Target, a bacterial HicA family toxin from a type II toxin-antitoxin system: MTEKKIKLYKKLNESSTNAKFHEICNLAEEVGFEFRNQSGSHKIYKHPVYKKMMNFQPDKRDNSKAKKYQVSQLITFIDDNNLIKENK

Starting minibinder, 94 residues: MSLLEIQKEVLELRDAHEKGSKSFKELITTIFKIFGDLEQVDESLLSKKELKFFFEIFIMLLDVHDAVMTDVGATDEAEEFQKIAMVEQSRKNQ

The predicted pose of the binder on its target:
């Protein structure tokens, strides 16, 4: 059981507006996404089991943060596929 | 859908945005629909040249998406609609 992915999931699920860019990339990798391509600031990932594609990009307003919709996209995918077993 | 058909969708979307012929909500809804079309492409069936073309189309769509959000000003209302459209499209592909 990986405490890192559980901790990242809980943090990002709590608030998408406080998500750091490296945290969304790390969580995606922890749940099985693999880096596939990059164009400028866009990092493109794919999950080889579910064939899901996502891009992650720093928020232009604060380059340390992820974009809110991309955090929501990852969290929705995790929840819909039960990739992180929550307490209770 | 073929890669050429998806590229046509992205080009038409970009044109609609530049001409102002579609509302913000229509543009965002179409953007996430096209992301879904790209996601349905089985990359394992693509040649090396086709895979390069696939990513070129994906990047073009990302650039259009950025331009649309920049023009609207990334207001709270716009970002909320963006999130709703993304979630709805993600669940249609399941």
């Amino acid at each position: 059981m990986t405490e890192k992915k559980i901790k990242l999931y809980k943090k990002l699920n709590e608030s998408s507006t406080n998500a750091k860019f490296h945290e969304i990339c790390n969580l995606a990798e922890e749940v099985g996404f693999e880096f596939r391509n990059q164009s400028g600031s866009h990092k493109i990932y794919k999950h080889p089991v579910y064939k899901k594609m996502m891009n992650f990009q720093p928020d232009k307003r604060d380059n340390s943060k992820a974009k809110k919709y991309q955090v929501s996209q990852l969290i929705t995918f995790i929840d819909d596929n039960n990739l992180i077993k929550e307490n209770k | 859908m073929s890669l050429l058909e998806i590229q046509k969708e992205v080009l038409e979307l970009r044109d609609a945005h530049e001409k102002g012929s579609k509302s913000f909500k229509e543009l965002i809804t179409t953007i996430f629909k096209i992301f879904g079309d790209l996601e349905q492409v089985d990359e394992s069936l693509l040649s090396k040249k086709e895979l390069k073309f696939f990513f070129e189309i994906f990047i073009m769509l990302l650039d259009v998406h950025d331009a649309v959000m920049t023009d609207v000003g990334a207001t709270d209302e716009a970002e909320e609609f963006q999130k709703i459209a993304m979630v709805e499209q993600s669940r249609k592909n399941q």

The site spans the target's strands, including Arg36, His42, Ile44, Lys46, Lys52 and Met53, a loop bearing Lys67, and a helical surface from Lys68 to Asp80. Every structure and outcome here is a computed prediction, untested by experiment. Each variant makes one edit to the binder and is compared with the parent sequence, meaning the best design so far.

## Variant 1: position 39

Q: What is the binding outcome of aspartate in place of Glu39?

A: No meaningful shift is predicted. On the binder's second helix, either acid forms a salt bridge with target Lys52 and a hydrogen bond to the backbone of target Met53. The shorter side chain appears to reach well enough, although binder Ser90 loses its hydrogen bond to that lysine. The parent sequence stands.

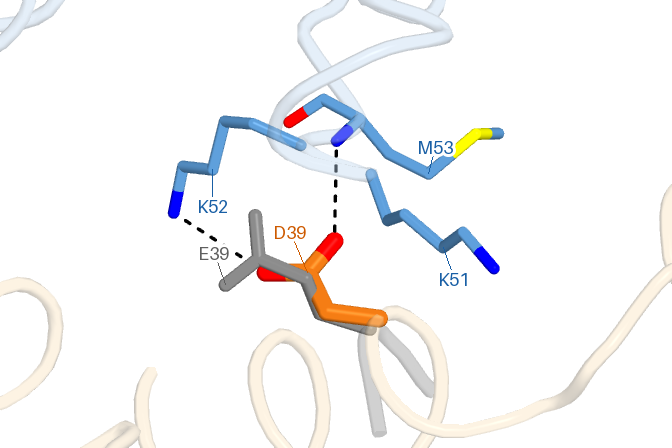
Aspartate (orange) in place of Glu39 (gray), with target Lys51, Lys52 and Met53 (blue). These views use one predicted model apiece and draw its polar contacts as dashes; only those that persist from model to model count as bonds in the text.

## Variant 2: position 66

Q: What is the consequence for binding of tyrosine in place of Asp66?

A: Greatly reduced binding is predicted. This third-helix aspartate hydrogen-bonds to target His42 and Gln57 and pairs with target Lys67. Tyrosine makes no lasting contact, and the binder shifts position. Removing a negative charge from among these polar partners is the likely cause.

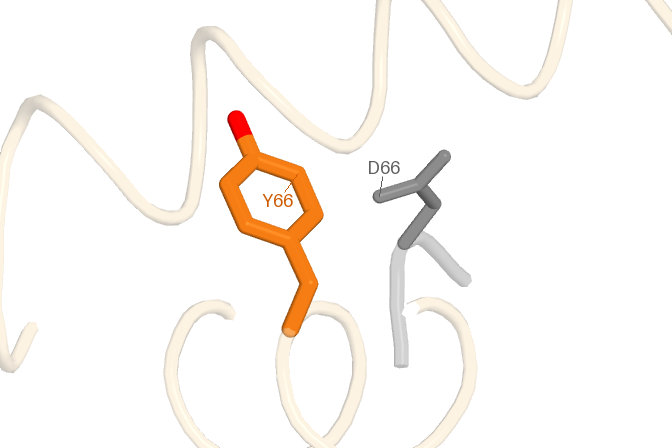
Tyrosine in place of Asp66, with the old binder laid onto the new pose.

## Variant 3: position 83

Q: Could you check whether arginine in place of Lys83 makes a better binder than the parent sequence?

A: The two are predicted to be on par. Both side chains lie against target Ser72 from the binder's fourth helix, and their shared length and positive charge probably make them interchangeable. Lysine stays.

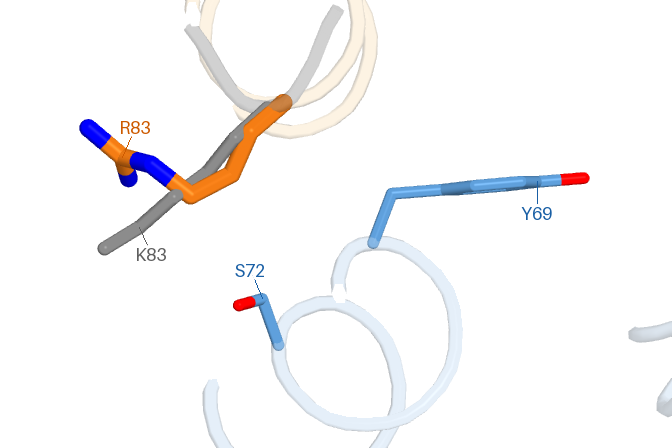
Arginine in place of Lys83, with target Tyr69 and Ser72.

## Variant 4: position 82

Q: Is binding diminished with tyrosine in place of Gln82?

A: Yes, predicted binding is diminished. This fourth-helix position touches target Tyr69 with either residue, so the ring brings no new partner, while binder Ser90 loses its hydrogen bond to target Lys52. A bulky, rigid side chain may seat the helix less comfortably than flexible glutamine.

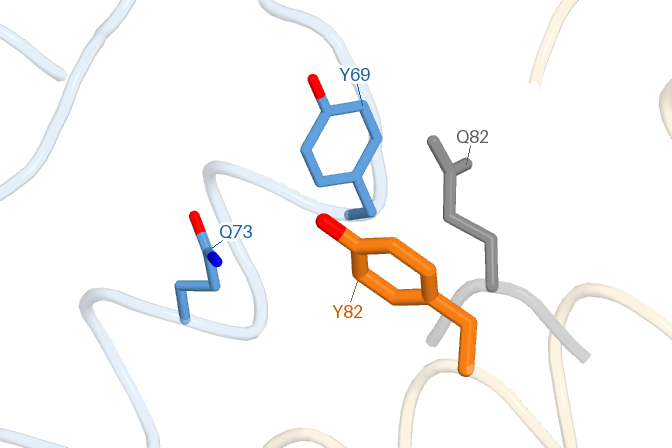
Tyrosine in place of Gln82, with target Tyr69 and Gln73.

## Variant 5: position 32

Q: What happens to binding with aspartate in place of Phe32?

A: A reduction is predicted. The phenylalanine reaches from the second helix to target Tyr69, whereas aspartate finds no stable partner. Nearby contacts rearrange: binder Asp66 and Met69 engage that tyrosine, while binder His65 loses its hydrogen bond to it and Gln82 loses touch. The gains apparently cannot make up for the missing nonpolar ring.

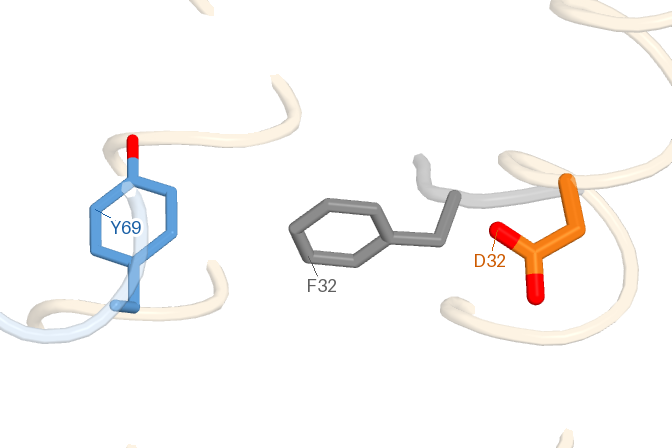
Aspartate in place of Phe32, with target Tyr69.

## Variant 6: position 65

Q: How would you summarise the effect of isoleucine in place of His65?

A: Sharply reduced binding, by prediction. The third-helix histidine both rests against target Tyr69 and hydrogen-bonds to it; isoleucine only grazes it. Binder Gln82, Met86 and Ser90 also lose contacts, suggesting that the flat, polar ring helps position the neighbouring helix too.

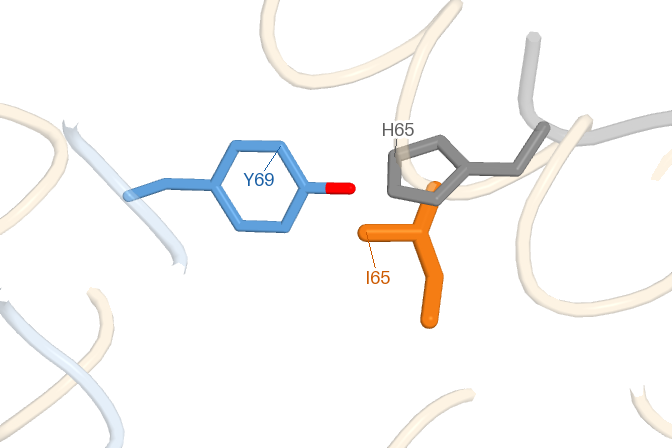
Isoleucine in place of His65, with target Tyr69.

## Variant 7: position 79

Q: Is the version with aspartate in place of Glu79 a better binder than the parent sequence?

A: Yes, it is predicted to be the better binder. On the fourth helix, glutamate forms salt bridges with target Arg61 and Lys68, while the shorter aspartate hydrogen-bonds to target Ser72 instead. Binder Ile59 gains contact with target His42. Target Tyr69 picks up binder Asp66 and Met69, giving up its hydrogen bond with binder His65 and its packing with Gln82. The benefit may come from this wider resettling. This variant becomes the parent sequence.

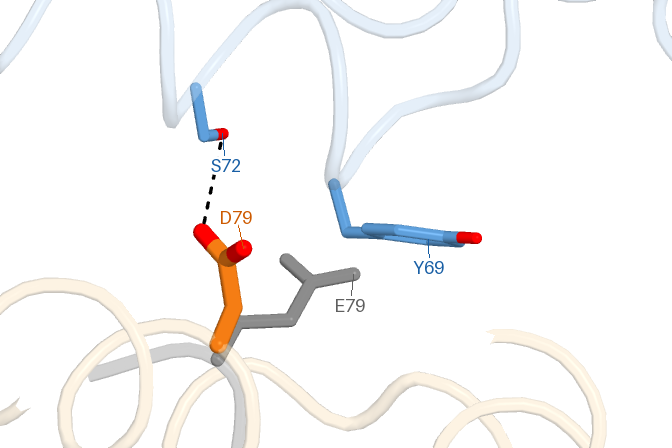
Aspartate in place of Glu79, with target Tyr69 and Ser72 and the old binder laid onto the new pose.

## Variant 8: position 87

Q: Does tyrosine in place of Val87 diminish binding?

A: Yes, modelled binding falls. Valine sits against target Asp80 from the fourth helix, but tyrosine hardly meets it. Binder Arg91 loses its salt bridge to that aspartate, and binder Lys83 and Met86 lose some packing. The large ring probably fits this end of the interface poorly.

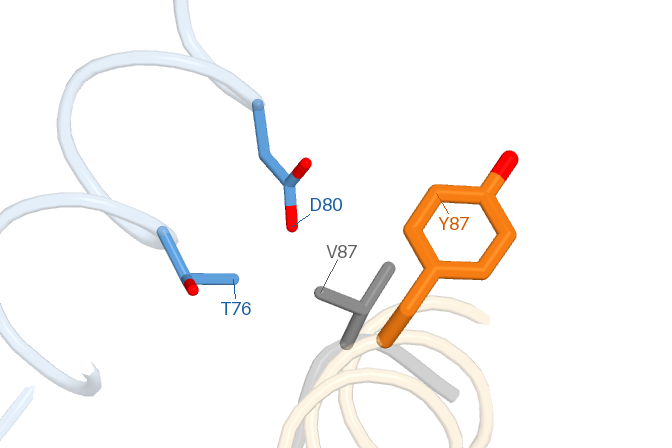
Tyrosine in place of Val87, with target Thr76 and Asp80.

## Variant 9: position 65

Q: What is the binding outcome of leucine in place of His65?

A: A large predicted reduction. Leucine touches target Tyr69 as histidine does, but the binder moves. Polar links break between binder Asp66 and target Tyr69, binder Asp76 and target Lys68, and binder Asp79 and target Ser72. Histidine has no hydrogen bond to the tyrosine in this parent sequence, so its shape may be what both leucine and isoleucine fail to supply.

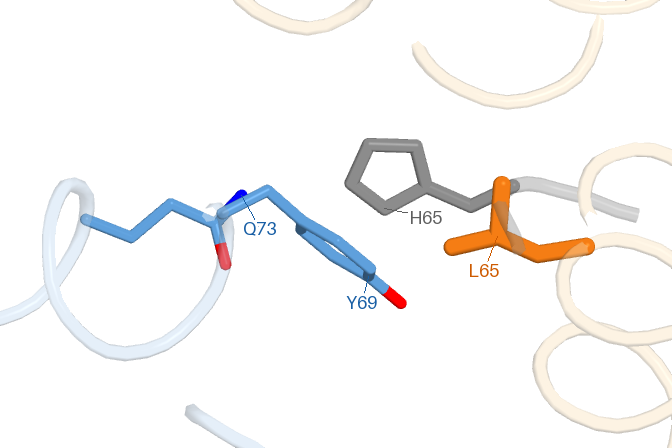
Leucine in place of His65, with target Tyr69 and Gln73.

## Variant 10: position 79

Q: In brief, what does threonine in place of Asp79 do to binding?

A: It reduces computed binding. Aspartate's hydrogen bond to target Ser72 gives way to a faint contact, and renewed packing between binder Gln82 and target Tyr69 does not compensate. Threonine's short, branched side chain may hold its hydroxyl out of bonding reach.

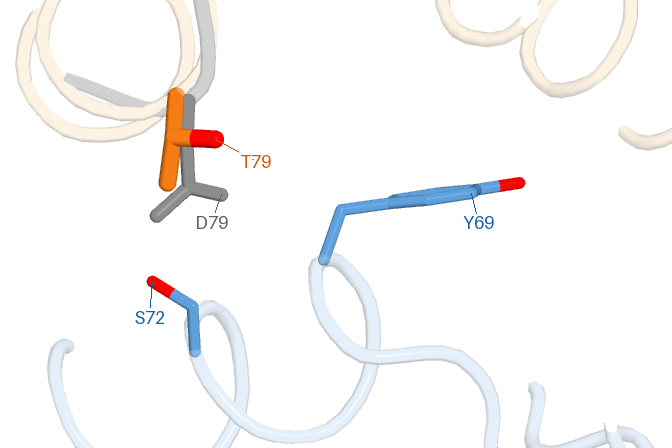
Threonine in place of Asp79, with target Tyr69 and Ser72.

## Variant 11: position 86

Q: Does tyrosine in place of Met86 give a better binder than the parent sequence?

A: No, it is predicted to be poorer. This fourth-helix methionine nestles among target Lys52, Gln73, Thr76 and Phe77. Tyrosine loses the glutamine and keeps the rest. A flexible chain plausibly follows this uneven surface better than a rigid ring.

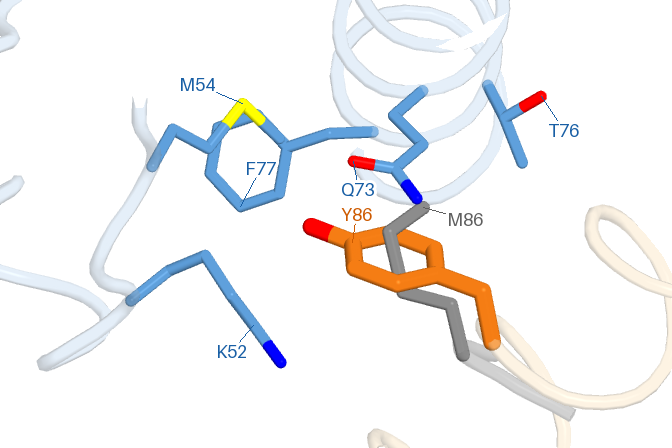
Tyrosine in place of Met86, with target Lys52, Met54, Gln73, Thr76 and Phe77.

## Variant 12: position 39

Q: Is binding diminished with tryptophan in place of Glu39?

A: Yes, it is expected to weaken. Tryptophan still lies against target Lys52 and Met53, but forfeits the salt bridge and the backbone hydrogen bond, and other contacts reshuffle. Since aspartate preserves those bonds at no apparent cost, the carboxylate seems to be what matters.

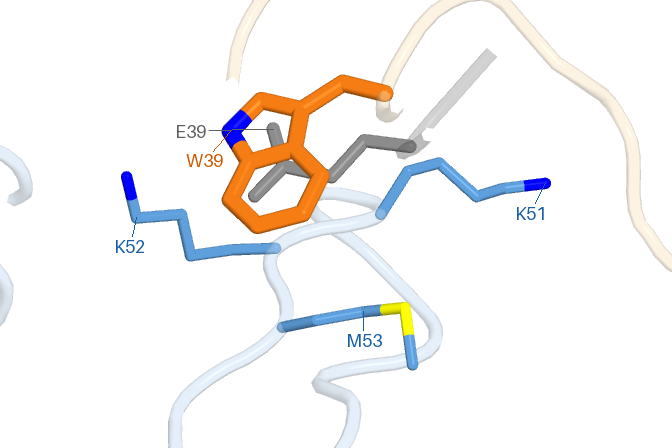
Tryptophan in place of Glu39, with target Lys51, Lys52 and Met53.

## Variant 13: position 66

Q: What happens to binding with leucine in place of Asp66?

A: A steep reduction is predicted. In this parent sequence, aspartate pairs with target Lys67 and hydrogen-bonds to target Tyr69. Leucine can do neither and holds no consistent contact. It is much closer to aspartate in shape than tyrosine is, which points to lost charge and polarity as their shared problem.

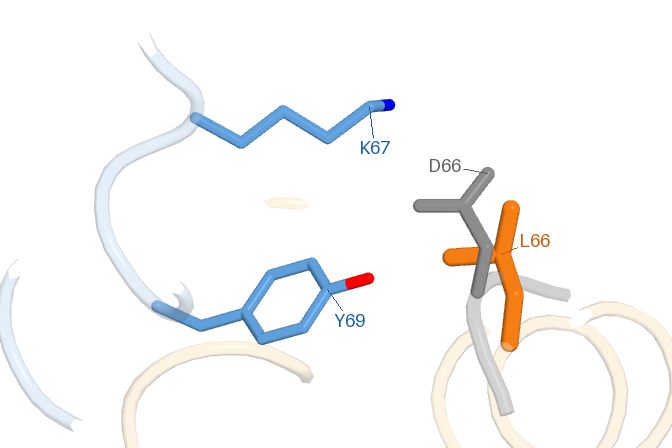
Leucine in place of Asp66, with target Lys67 and Tyr69.

## Variant 14: position 79

Q: What is the consequence for binding of leucine in place of Asp79?

A: Enhanced binding is predicted. Leucine gives up the hydrogen bond to target Ser72 and settles against target Lys68 and Tyr69. The lysine's carbon chain and the tyrosine's ring offer nonpolar surface, which leucine probably covers better than either acid or the smaller threonine. That appears to outweigh losses elsewhere, including binder Asp76's salt bridge to target Lys68 and binder Gln82's hydrogen bond to target Gln73. This variant becomes the parent sequence.

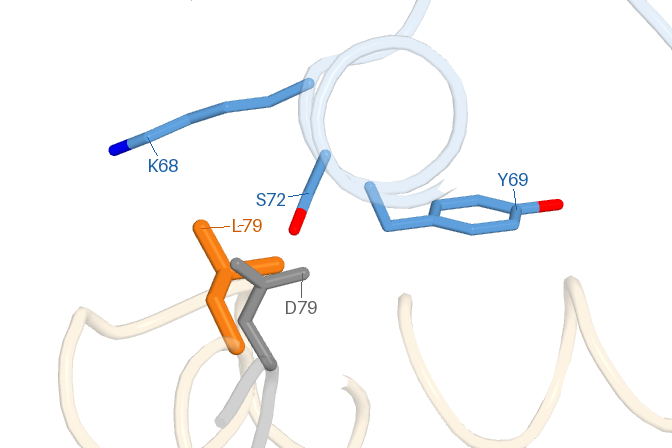
Leucine in place of Asp79, with target Lys68, Tyr69 and Ser72.

## Variant 15: position 87

Q: Could you check whether isoleucine in place of Val87 improves on the parent sequence?

A: They are on par in predicted binding. Valine touches target Asp80, while isoleucine leans on target Thr76. The position seems to accommodate a slightly larger branched side chain more readily than a tyrosine ring. Valine stays.

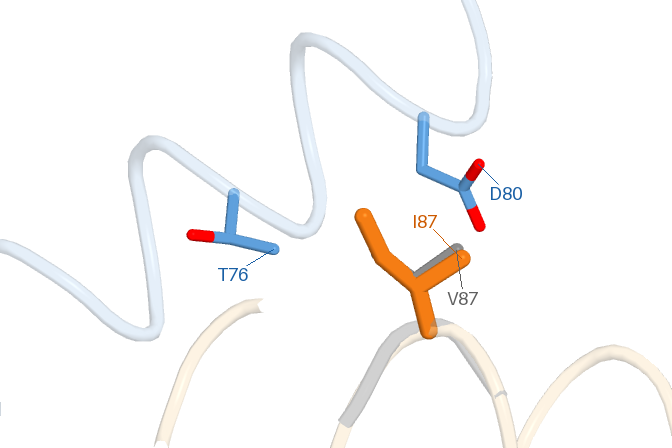
Isoleucine in place of Val87, with target Thr76 and Asp80.

## Variant 16: position 83

Q: Does leucine in place of Lys83 diminish binding?

A: Yes, predicted binding is greatly diminished. Lysine now rests on target Thr76, whereas leucine merely brushes target Ser72. On the third helix, binder Asp63 loses its hydrogen bond to target His42, and binder Asp66 lets go of target Tyr69. The edit seems to disturb the fit well beyond its own position.

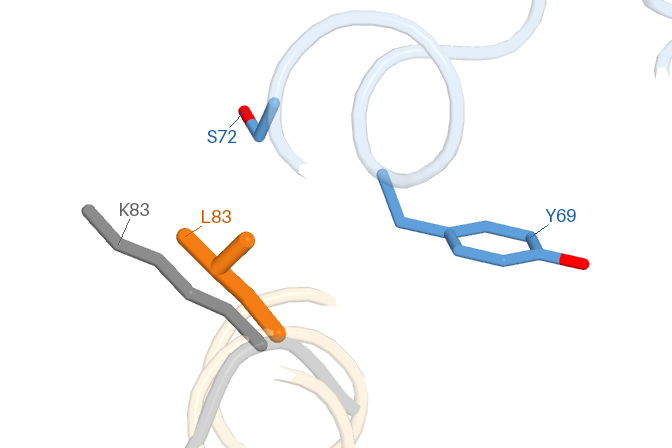
Leucine in place of Lys83, with target Tyr69 and Ser72 and the old binder laid onto the new pose.

## Variant 17: position 91

Q: What is the binding outcome of leucine in place of Arg91?

A: No meaningful shift in computed binding. The salt bridge to target Asp80 disappears and leucine has no regular partner, but binder Ser90 gains a hydrogen bond to that aspartate. This may compensate, or a salt bridge so near the end of the fourth helix may contribute little. Arginine stays.

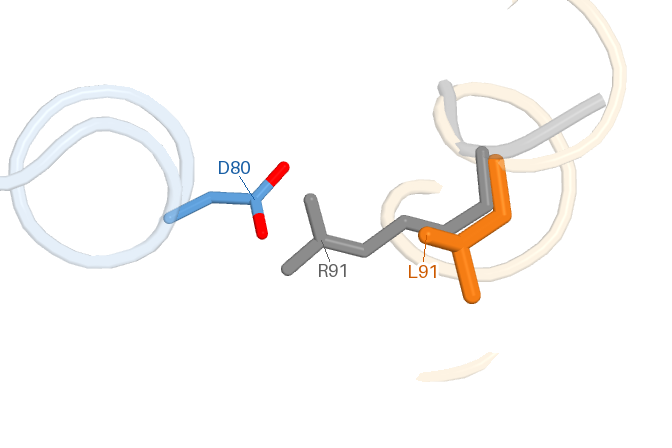
Leucine in place of Arg91, with target Asp80.

## Variant 18: position 83

Q: How would you summarise the effect of threonine in place of Lys83?

A: Reduced binding is predicted. Threonine keeps the contact with target Thr76 and adds target Ser72, and binder Gln82, Met86 and Ser90 gain contacts too. The contacts therefore do not explain the decline; lysine's length or charge may matter.

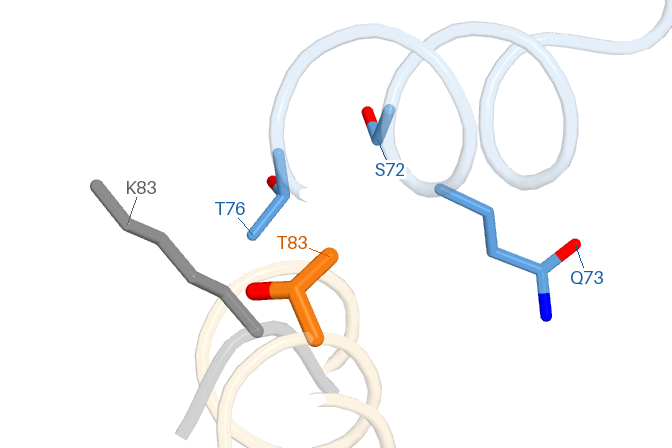
Threonine in place of Lys83, with target Ser72, Gln73 and Thr76.

## Variant 19: position 83

Q: With binder Leu79 present, does arginine in place of Lys83 make a better binder?

A: No, the predictions put them on par. Arginine meets target Thr76 just as lysine does. Set beside leucine and threonine, this suggests a preference for a long, positively charged side chain, even though neither forms a salt bridge with the target. Lysine stays.

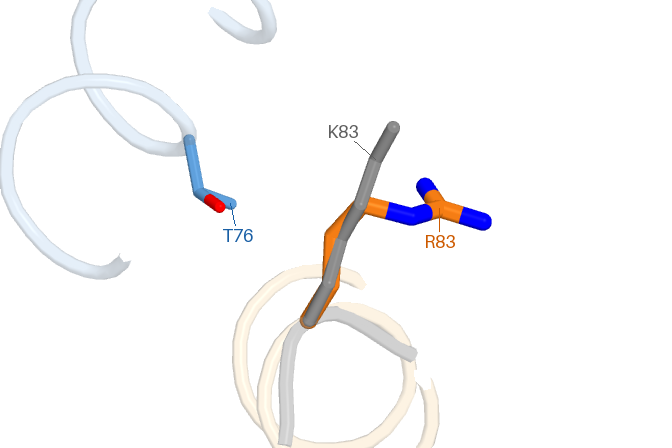
Arginine in place of Lys83, with target Thr76.

## The best design

The best design overall is variant 14: MSLLEIQKEVLELRDAHEKGSKSFKELITTIFKIFGDLEQVDESLLSKKELKFFFEIFIMLLDVHDAVMTDVGATDEALEFQKIAMVEQSRKNQ

It differs from the start only by leucine in place of Glu79, reached by way of aspartate. Its predicted binding is far better than the starting design's, and its interface is modelled with confidence.

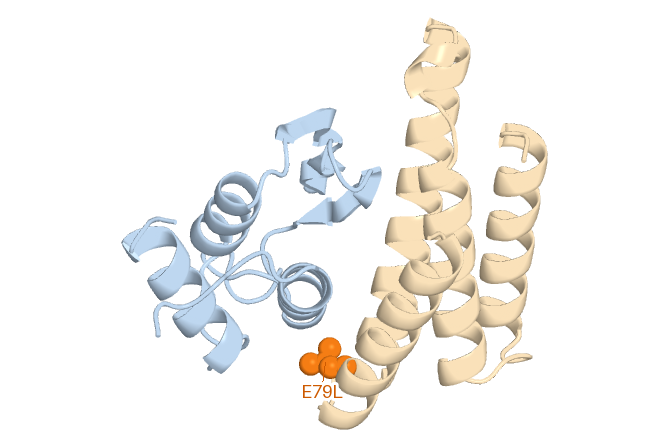
The final complex, with the target pale blue, the binder pale orange and the changed side chain, binder Leu79, as orange spheres.

## What this target wants from a binder

The predictions favor a close fit around target Tyr69. Binder position 65 does best with histidine and position 66 with aspartate, which also pairs with target Lys67; the replacements tried at both are very costly. At binder position 79, leucine against target Lys68 and Tyr69 is preferred to the polar residues tried, even those making salt bridges or a hydrogen bond.

Elsewhere on the binder, the predictions favor an acid at 39 for target Lys52 and the Met53 backbone, phenylalanine over aspartate at 32, glutamine at 82, lysine or arginine at 83, flexible methionine at 86, and valine or isoleucine at 87. The salt bridge from binder Arg91 appears dispensable. Binder Phe54, Phe55, Phe58, Ile59 and Leu62 cover the target's strands around Ile44 and Met53, though no variant tests them.

The edits to avoid, by these predictions, are large aromatic rings at binder positions 39, 66, 82, 86 and 87, aliphatic side chains at 65 and 66, threonine at 79, and leucine or threonine at 83.